The starting design was a 115-residue nanobody set against a pyridoxamine 5'-phosphate oxidase N-terminal domain-containing protein from Actinomycetes. Its loops and framework lay mainly along one helical stretch of the target. All structures and effects on binding described here were computed, not measured.

Target: MTLSTREREQFLAEPHIGALSVVERPDRAPLTVPIWYQYTPGGELWVRTGPDSRKARAIRSAGRFSLMVQRTEPTVRYVSVEGPVTRTAPDSHELSWEMAARYLPEDQVAAFVEYDRTRLGEHFVLYMRPEHWVAADLGSF

Starting nanobody, numbered sequentially along the chain: QVQLVESGGGLVQAGGSLRLSCAASGFDVEFYFMAWYRQAPGKEREWVAAIFPGGGGTKYADSVKGRFTISRDNAKNTVYLQMNSLKPEDTAVYYCYVNPSGIYWGQGTQVTVSA

Folding the sequences together gives this model.
Amino acid sequence: MTLSTREREQFLAEPHIGALSVVERPDRAPLTVPIWYQYTPGGELWVRTGPDSRKARAIRSAGRFSLMVQRTEPTVRYVSVEGPVTRTAPDSHELSWEMAARYLPEDQVAAFVEYDRTRLGEHFVLYMRPEHWVAADLGSF
Amino acid sequence: QVQLVESGGGLVQAGGSLRLSCAASGFDVEFYFMAWYRQAPGKEREWVAAIFPGGGGTKYADSVKGRFTISRDNAKNTVYLQMNSLKPEDTAVYYCYVNPSGIYWGQGTQVTVSA
């Protein structure tokens, strides 16, 4: 079953764990890793990553990536989107809070943001314009 | 173009209430994560409350939980912060936040809570 534009955008806007894929080498399958992301219907998708991460280097070289999300209840559904990186920006305390608050229970957000700020190196933010979508609802099993 | 305009601040005695408004333009508040931050003199800007799109709920900093309520009115394209049981420690400039494709802040609205 195909999803409408509204249905696929609304599903992507929910805080699912994303599977990010990016071509690293033309003769290999894409690098695929889990990632937190933010997305607003009709808008751009963004992720936070370290500047020297393997995914960051691959994305810089490829200029684009894909992101897939899925669920199994109440029906099996997936949405995958790919497109170009449109901009990069420095990370900030506020972007760390927004992302953590999206995925973590309320009482864990502050601790995560402080851990992220003090232990992990500087991050940056990649914005991607969704261009090509693959989406389906496979129903209940 | 994205714009945020905060209003509703003022001077209030401890125990009192205020409601802040963040009027938004250039995007629909219905579909965005939005938040209130505050900055007291000599301190870093700190997160206060957040509201999620699509019925995703709200979250609050420990220091305001139970006293503050974030809400939105999609028809007015406005996000609110209802502040009850105000304390002198709540004295700060309050800012509204959104990140549609870059961070945007309003100009801020001053809240001063006297003892």

The binder's framework residues Tyr37 and Trp105 rested against target Glu94, and its Trp47 against target Trp97. From CDR1 and CDR2, Phe33, Phe52 and Lys59 surrounded target Ala101, while binder Tyr60 and Lys65 held target Glu106. CDR3 reached the target's Glu94, Leu95 and Glu98, along with Glu44, Arg87 and Tyr127. Replacements are always in the binder, and each mutant was compared with the working design, the best one up to that point.

The first mutant, F33K, replaced the CDR1 ring that lay against target Glu98 and Ala101. It was strongly disfavored by the calculation, and no reliable pose emerged. Lysine might have paired with the glutamate, but charge was apparently no substitute for a broad, flat surface.

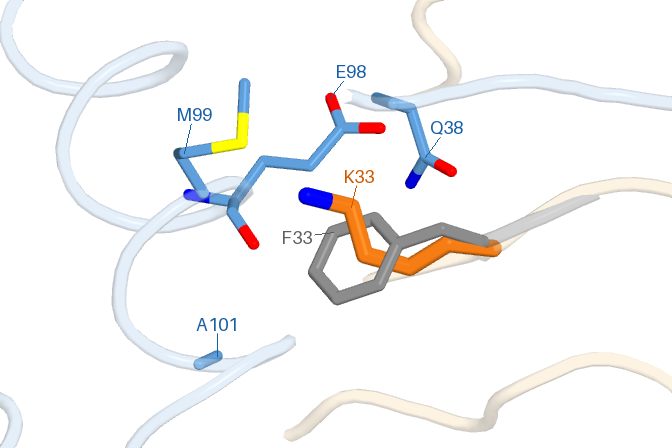
F33K, overlaid on the earlier pose near target Glu98 and Ala101, with the old side chain gray, the new one orange and target residues blue. In every panel, a dashed line is a polar contact in that particular model; the text counts only contacts that most of the models share.

F33Y added a hydroxyl to that same ring. Predicted affinity was higher, and this became the working design. Tyr33 still lay against target Glu98, although the Ala101 contact dropped out, as did a hydrogen bond from binder Asn99 to target Tyr127. The contacts do not explain the gain, though a ring with a polar tip may suit this partly charged surface.

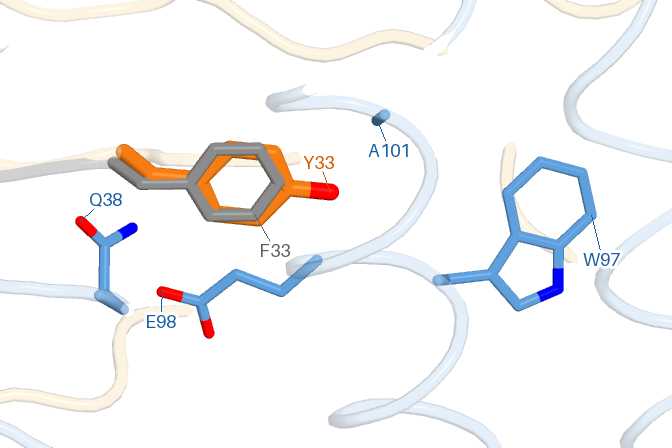
F33Y with target Gln38, Trp97, Glu98 and Ala101.

Y33R exchanged the tyrosine resting on target Glu98 for arginine. Computed binding went down sharply, and the nanobody could not be placed with confidence. As with lysine, a flexible, positively charged chain seemed unable to stand in for the ring.

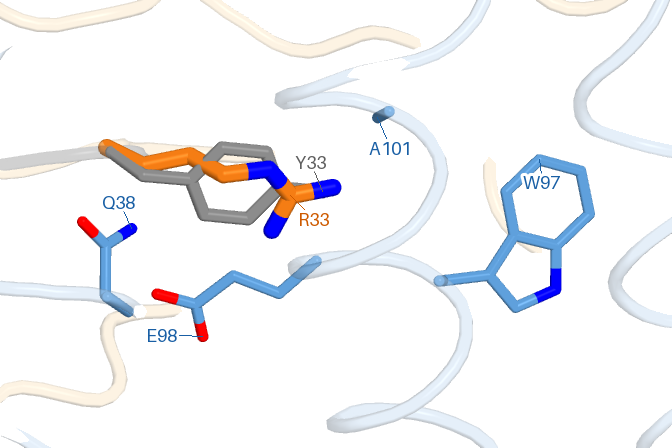
Y33R, overlaid on the earlier pose, with target Gln38, Trp97, Glu98 and Ala101.

Y33V put a small, branched hydrophobic residue where the tyrosine met target Glu98. This was predicted to be very damaging, again leaving the pose uncertain. Valine was probably too short to fill the space.

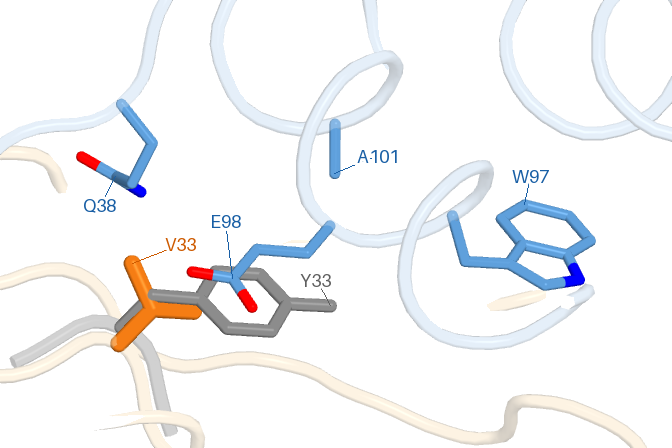
Y33V with target Gln38, Trp97, Glu98 and Ala101.

In CDR3, I103A trimmed the isoleucine that leaned on target Leu95. The mutant was expected to be a much weaker binder. Ala103 made no lasting contact with the target, suggesting that the hydrophobic pairing of isoleucine and leucine had been an important support.

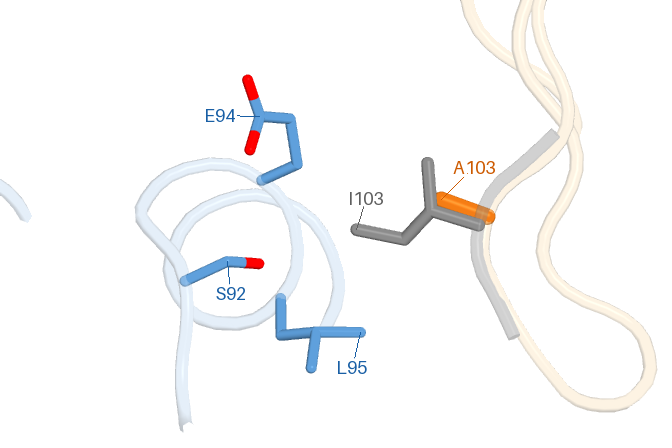
I103A with target Ser92, Glu94 and Leu95.

Y33M swapped the ring against target Glu98 for a long, uncharged chain. Predicted affinity was far lower. Methionine did reach Glu98, so touching that residue was evidently not enough, and the rigid shape of an aromatic ring probably mattered.

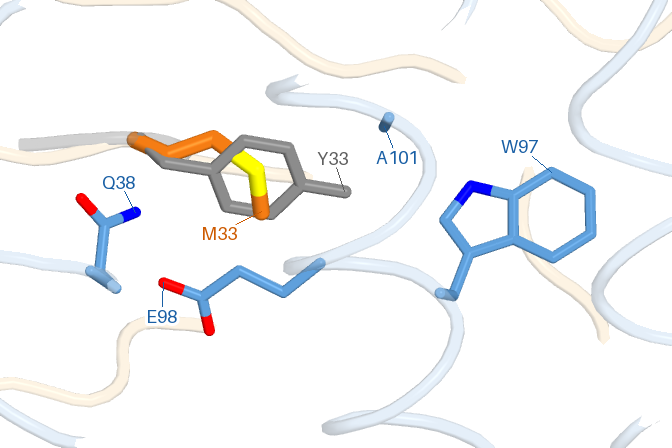
Y33M with target Gln38, Trp97, Glu98 and Ala101.

The next mutant combined Y33R, K59T and I103F. Tyr33 had touched target Glu98, and Ile103 target Leu95. Lys59 had hydrogen-bonded to the backbone of target Ala101 and Leu104 while lying against Ala101 and Glu106. The calculation heavily disfavored the combination and gave no trustworthy pose. Y33R had been enough to do this alone, so little could be inferred about the other two replacements.

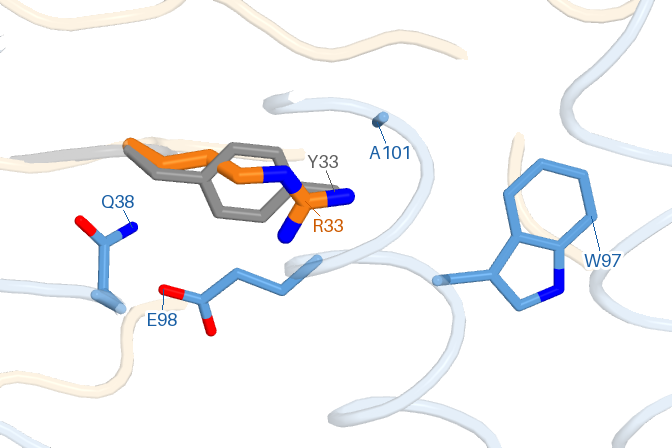
Y33R from the triple mutant, overlaid on the earlier pose, with target Gln38, Trp97, Glu98 and Ala101.

S101W enlarged a CDR3 serine whose backbone hydrogen-bonded to target Arg87. Computed binding fell steeply. The backbone bond survived and the indole gained no steady contact. Its bulk may have been hard to accommodate, but the contacts showed no clear cause.

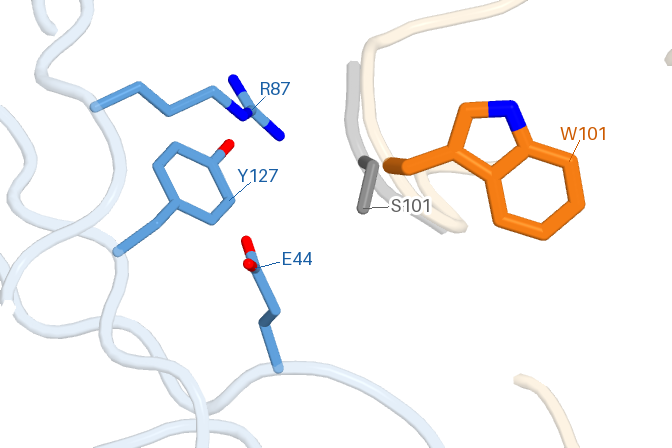
S101W with target Glu44, Arg87 and Tyr127.

N99R lengthened a CDR3 asparagine that only grazed target Trp46, Leu95, Glu98 and Tyr127. The replacement was predicted to be highly damaging. Yet Arg99 lay against Trp46 and Leu95, formed a salt bridge with Glu98 and hydrogen-bonded to Tyr127, and binder Trp47 gained contact with target Ala101. Meanwhile, binder Tyr97 lost its hydrogen bond to Glu98, and Ile103 lost Leu95. The arginine seems to have displaced interactions worth more than its own, a reminder to judge the whole interface.

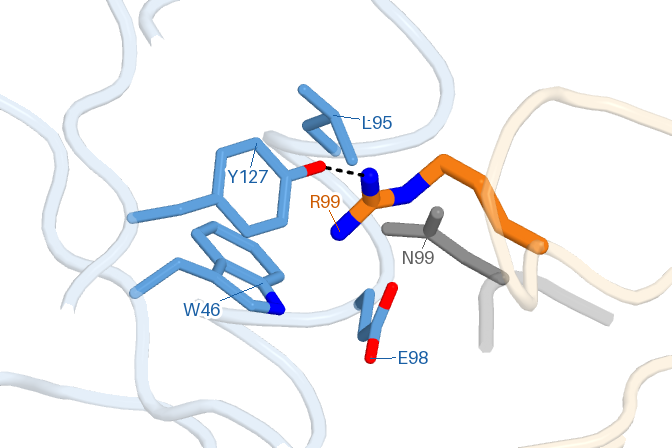
N99R with target Trp46, Leu95, Glu98 and Tyr127.

K59V replaced the CDR2 lysine that bonded to the backbone of target Ala101 and Leu104 and touched Ala101 and Glu106. A much weaker binder was expected. Valine kept only the Glu106 contact, and hydrogen bonds regained from binder Asn99 to target Tyr127 and from binder Ser101 to target Glu44 did not compensate. Backbone carbonyls at the end of a helix are good partners for a lysine amine, and losing that pairing was the likely cost.

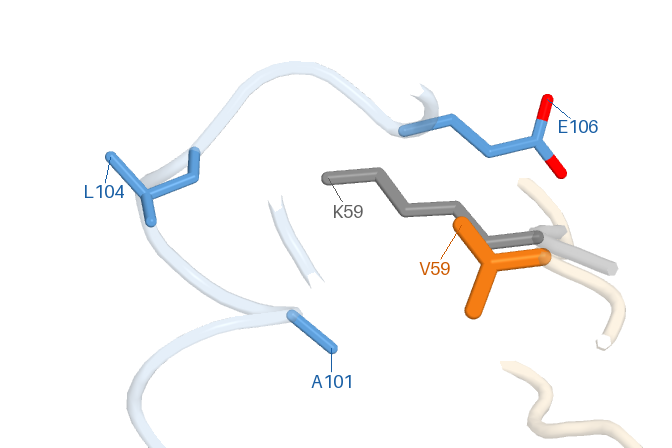
K59V with target Ala101, Leu104 and Glu106.

D28T, F31L and S101G came together. In CDR1, Asp28 had no stable target contact and Phe31 only brushed target Thr40 and Pro41, while Ser101 bonded through its backbone to target Arg87. The set was favored by the calculation and became the working design. Thr28 still made no steady contact, Leu31 brushed Thr40, and Gly101 kept the backbone bond. Glycine may have eased the shape of the loop, but the contacts changed little and no single replacement could be credited.

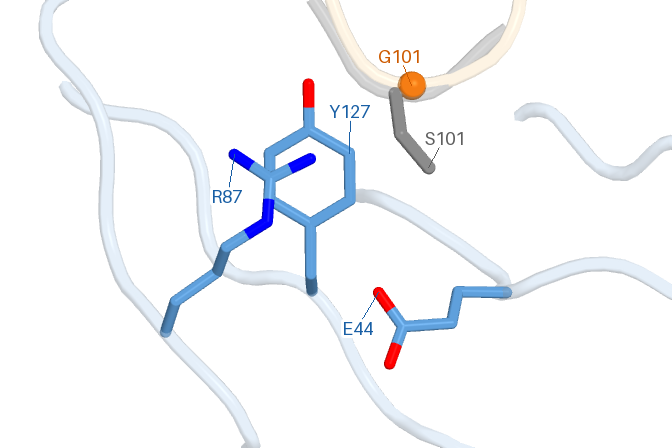
S101G from the triple mutant, with target Glu44, Arg87 and Tyr127.

I103L moved the branch point of the side chain touching target Leu95. Predicted affinity was lower. Leucine kept that contact, and binder Tyr37 gained one with target Trp97. The contacts gave no obvious reason for the decline, though isoleucine's shape may simply fit better.

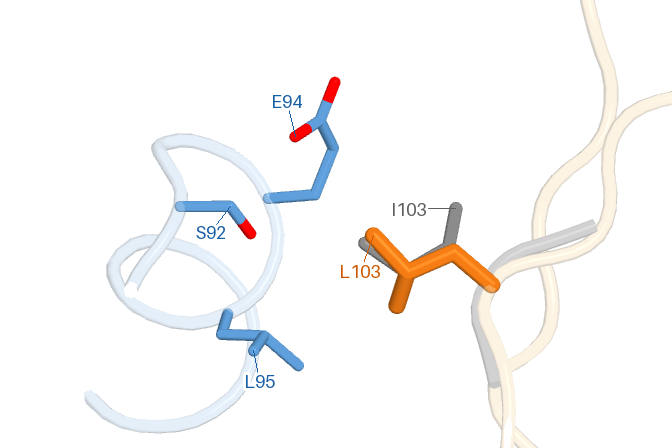
I103L with target Ser92, Glu94 and Leu95.

F52L replaced the CDR2 ring that lay against target Ala101 and Arg102. Computed binding went up, and the replacement was carried forward. Leu52 touched Ala101 but not Arg102, and binder Lys59 came back into contact with the alanine. A more compact hydrophobic residue may have let its neighbors settle closer around this small side chain.

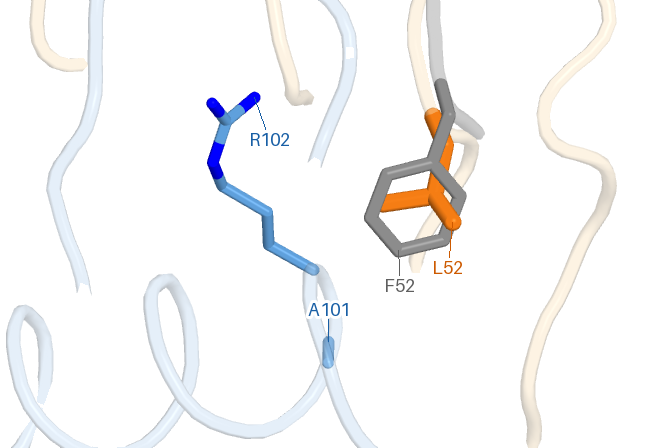
F52L with target Ala101 and Arg102.

N99D put a negative charge on the residue that skimmed target Trp46, Leu95, Glu98 and Tyr127. The calculation strongly disfavored it, and no dependable pose was found. Aspartate is nearly the same size as asparagine, so repulsion from Glu98 or the cost of burying a charge was a plausible cause.

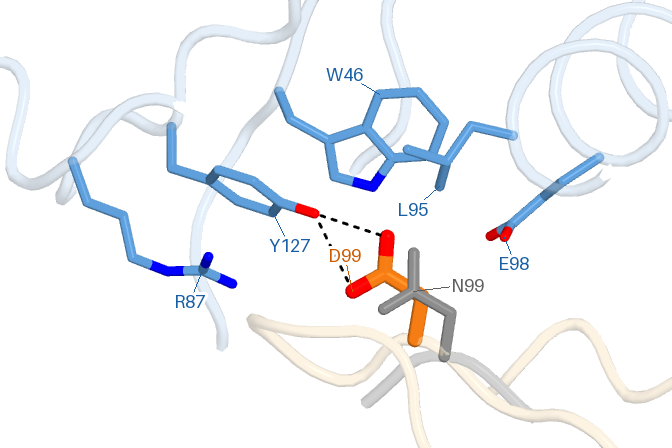
N99D with target Trp46, Arg87, Leu95, Glu98 and Tyr127.

Y97P removed the CDR3 tyrosine that rested on target Glu94 and hydrogen-bonded to target Glu98. This mutant was expected to be a weaker binder. Proline had no sustained target contact, although binder Arg45 formed a new salt bridge with Glu94. That bridge apparently could not make up for the ring and hydroxyl, and proline may also have strained the backbone.

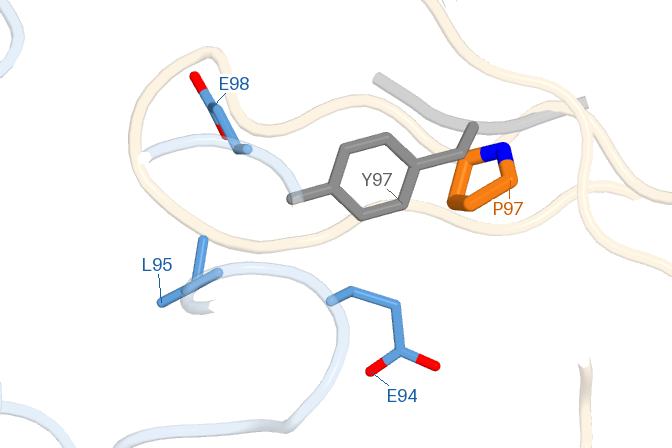
Y97P with target Glu94, Leu95 and Glu98.

Y33F took the hydroxyl off Tyr33, which by then touched both target Glu98 and Ala101. Computed binding went down. Phenylalanine kept both contacts, but binder Leu52 lost its hold on Ala101. Tyrosine was thus preferred in two different backgrounds, perhaps in part because it helped position its neighbors.

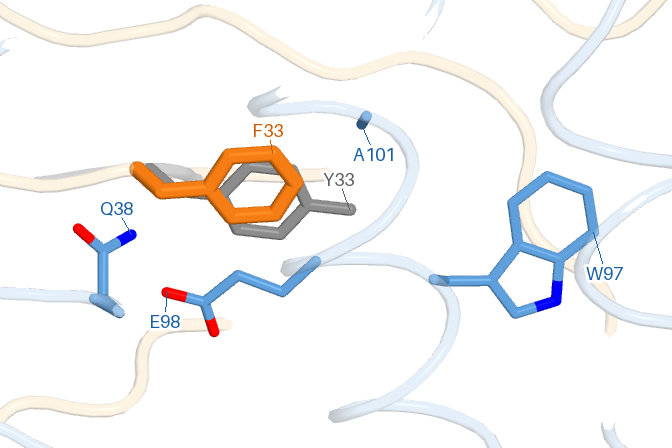
Y33F with target Gln38, Trp97, Glu98 and Ala101.

The best design overall carried D28T, F31L, F33Y, F52L and S101G. Its predicted affinity was far higher than that of the starting nanobody, and its interface was modelled with confidence, including a salt bridge from the binder's Glu44 to target Arg117.

Final nanobody: QVQLVESGGGLVQAGGSLRLSCAASGFTVELYYMAWYRQAPGKEREWVAAILPGGGGTKYADSVKGRFTISRDNAKNTVYLQMNSLKPEDTAVYYCYVNPGGIYWGQGTQVTVSA

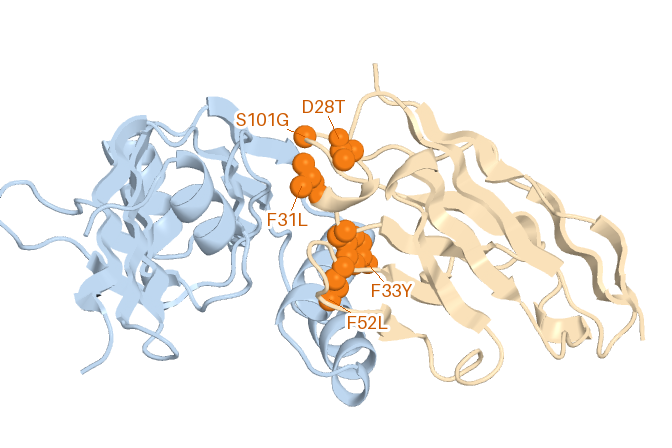
The final complex, with the target pale blue, the binder pale orange and side chains that differ from the start shown as orange spheres.

Taken together, the predictions favored a close fit along the target's surface from Glu94 to Glu106. Binder position 33 needed an aromatic ring against target Glu98, preferably tyrosine, and Tyr97 supplied a ring for target Glu94 and a hydrogen bond to Glu98. Target Leu95 was best met by isoleucine at 103, and target Ala101 by leucine rather than phenylalanine at 52. Lys59 offered the reach and the amine to engage the target backbone. Neutral asparagine was preferred at 99, and a small residue at 101, whose backbone bonded to target Arg87. Binder Tyr32, Tyr37, Trp47, Tyr60, Lys65 and Trp105 kept their contacts from start to finish but were never varied.

The calculations argued against non-aromatic residues at 33, shortened side chains at 59 or 103, proline at 97 and tryptophan at 101. Above all, the acidic Glu98 was no invitation to add positive charge: lysine or arginine at 33 and arginine at 99 were all strongly disfavored, as was a negative charge at 99.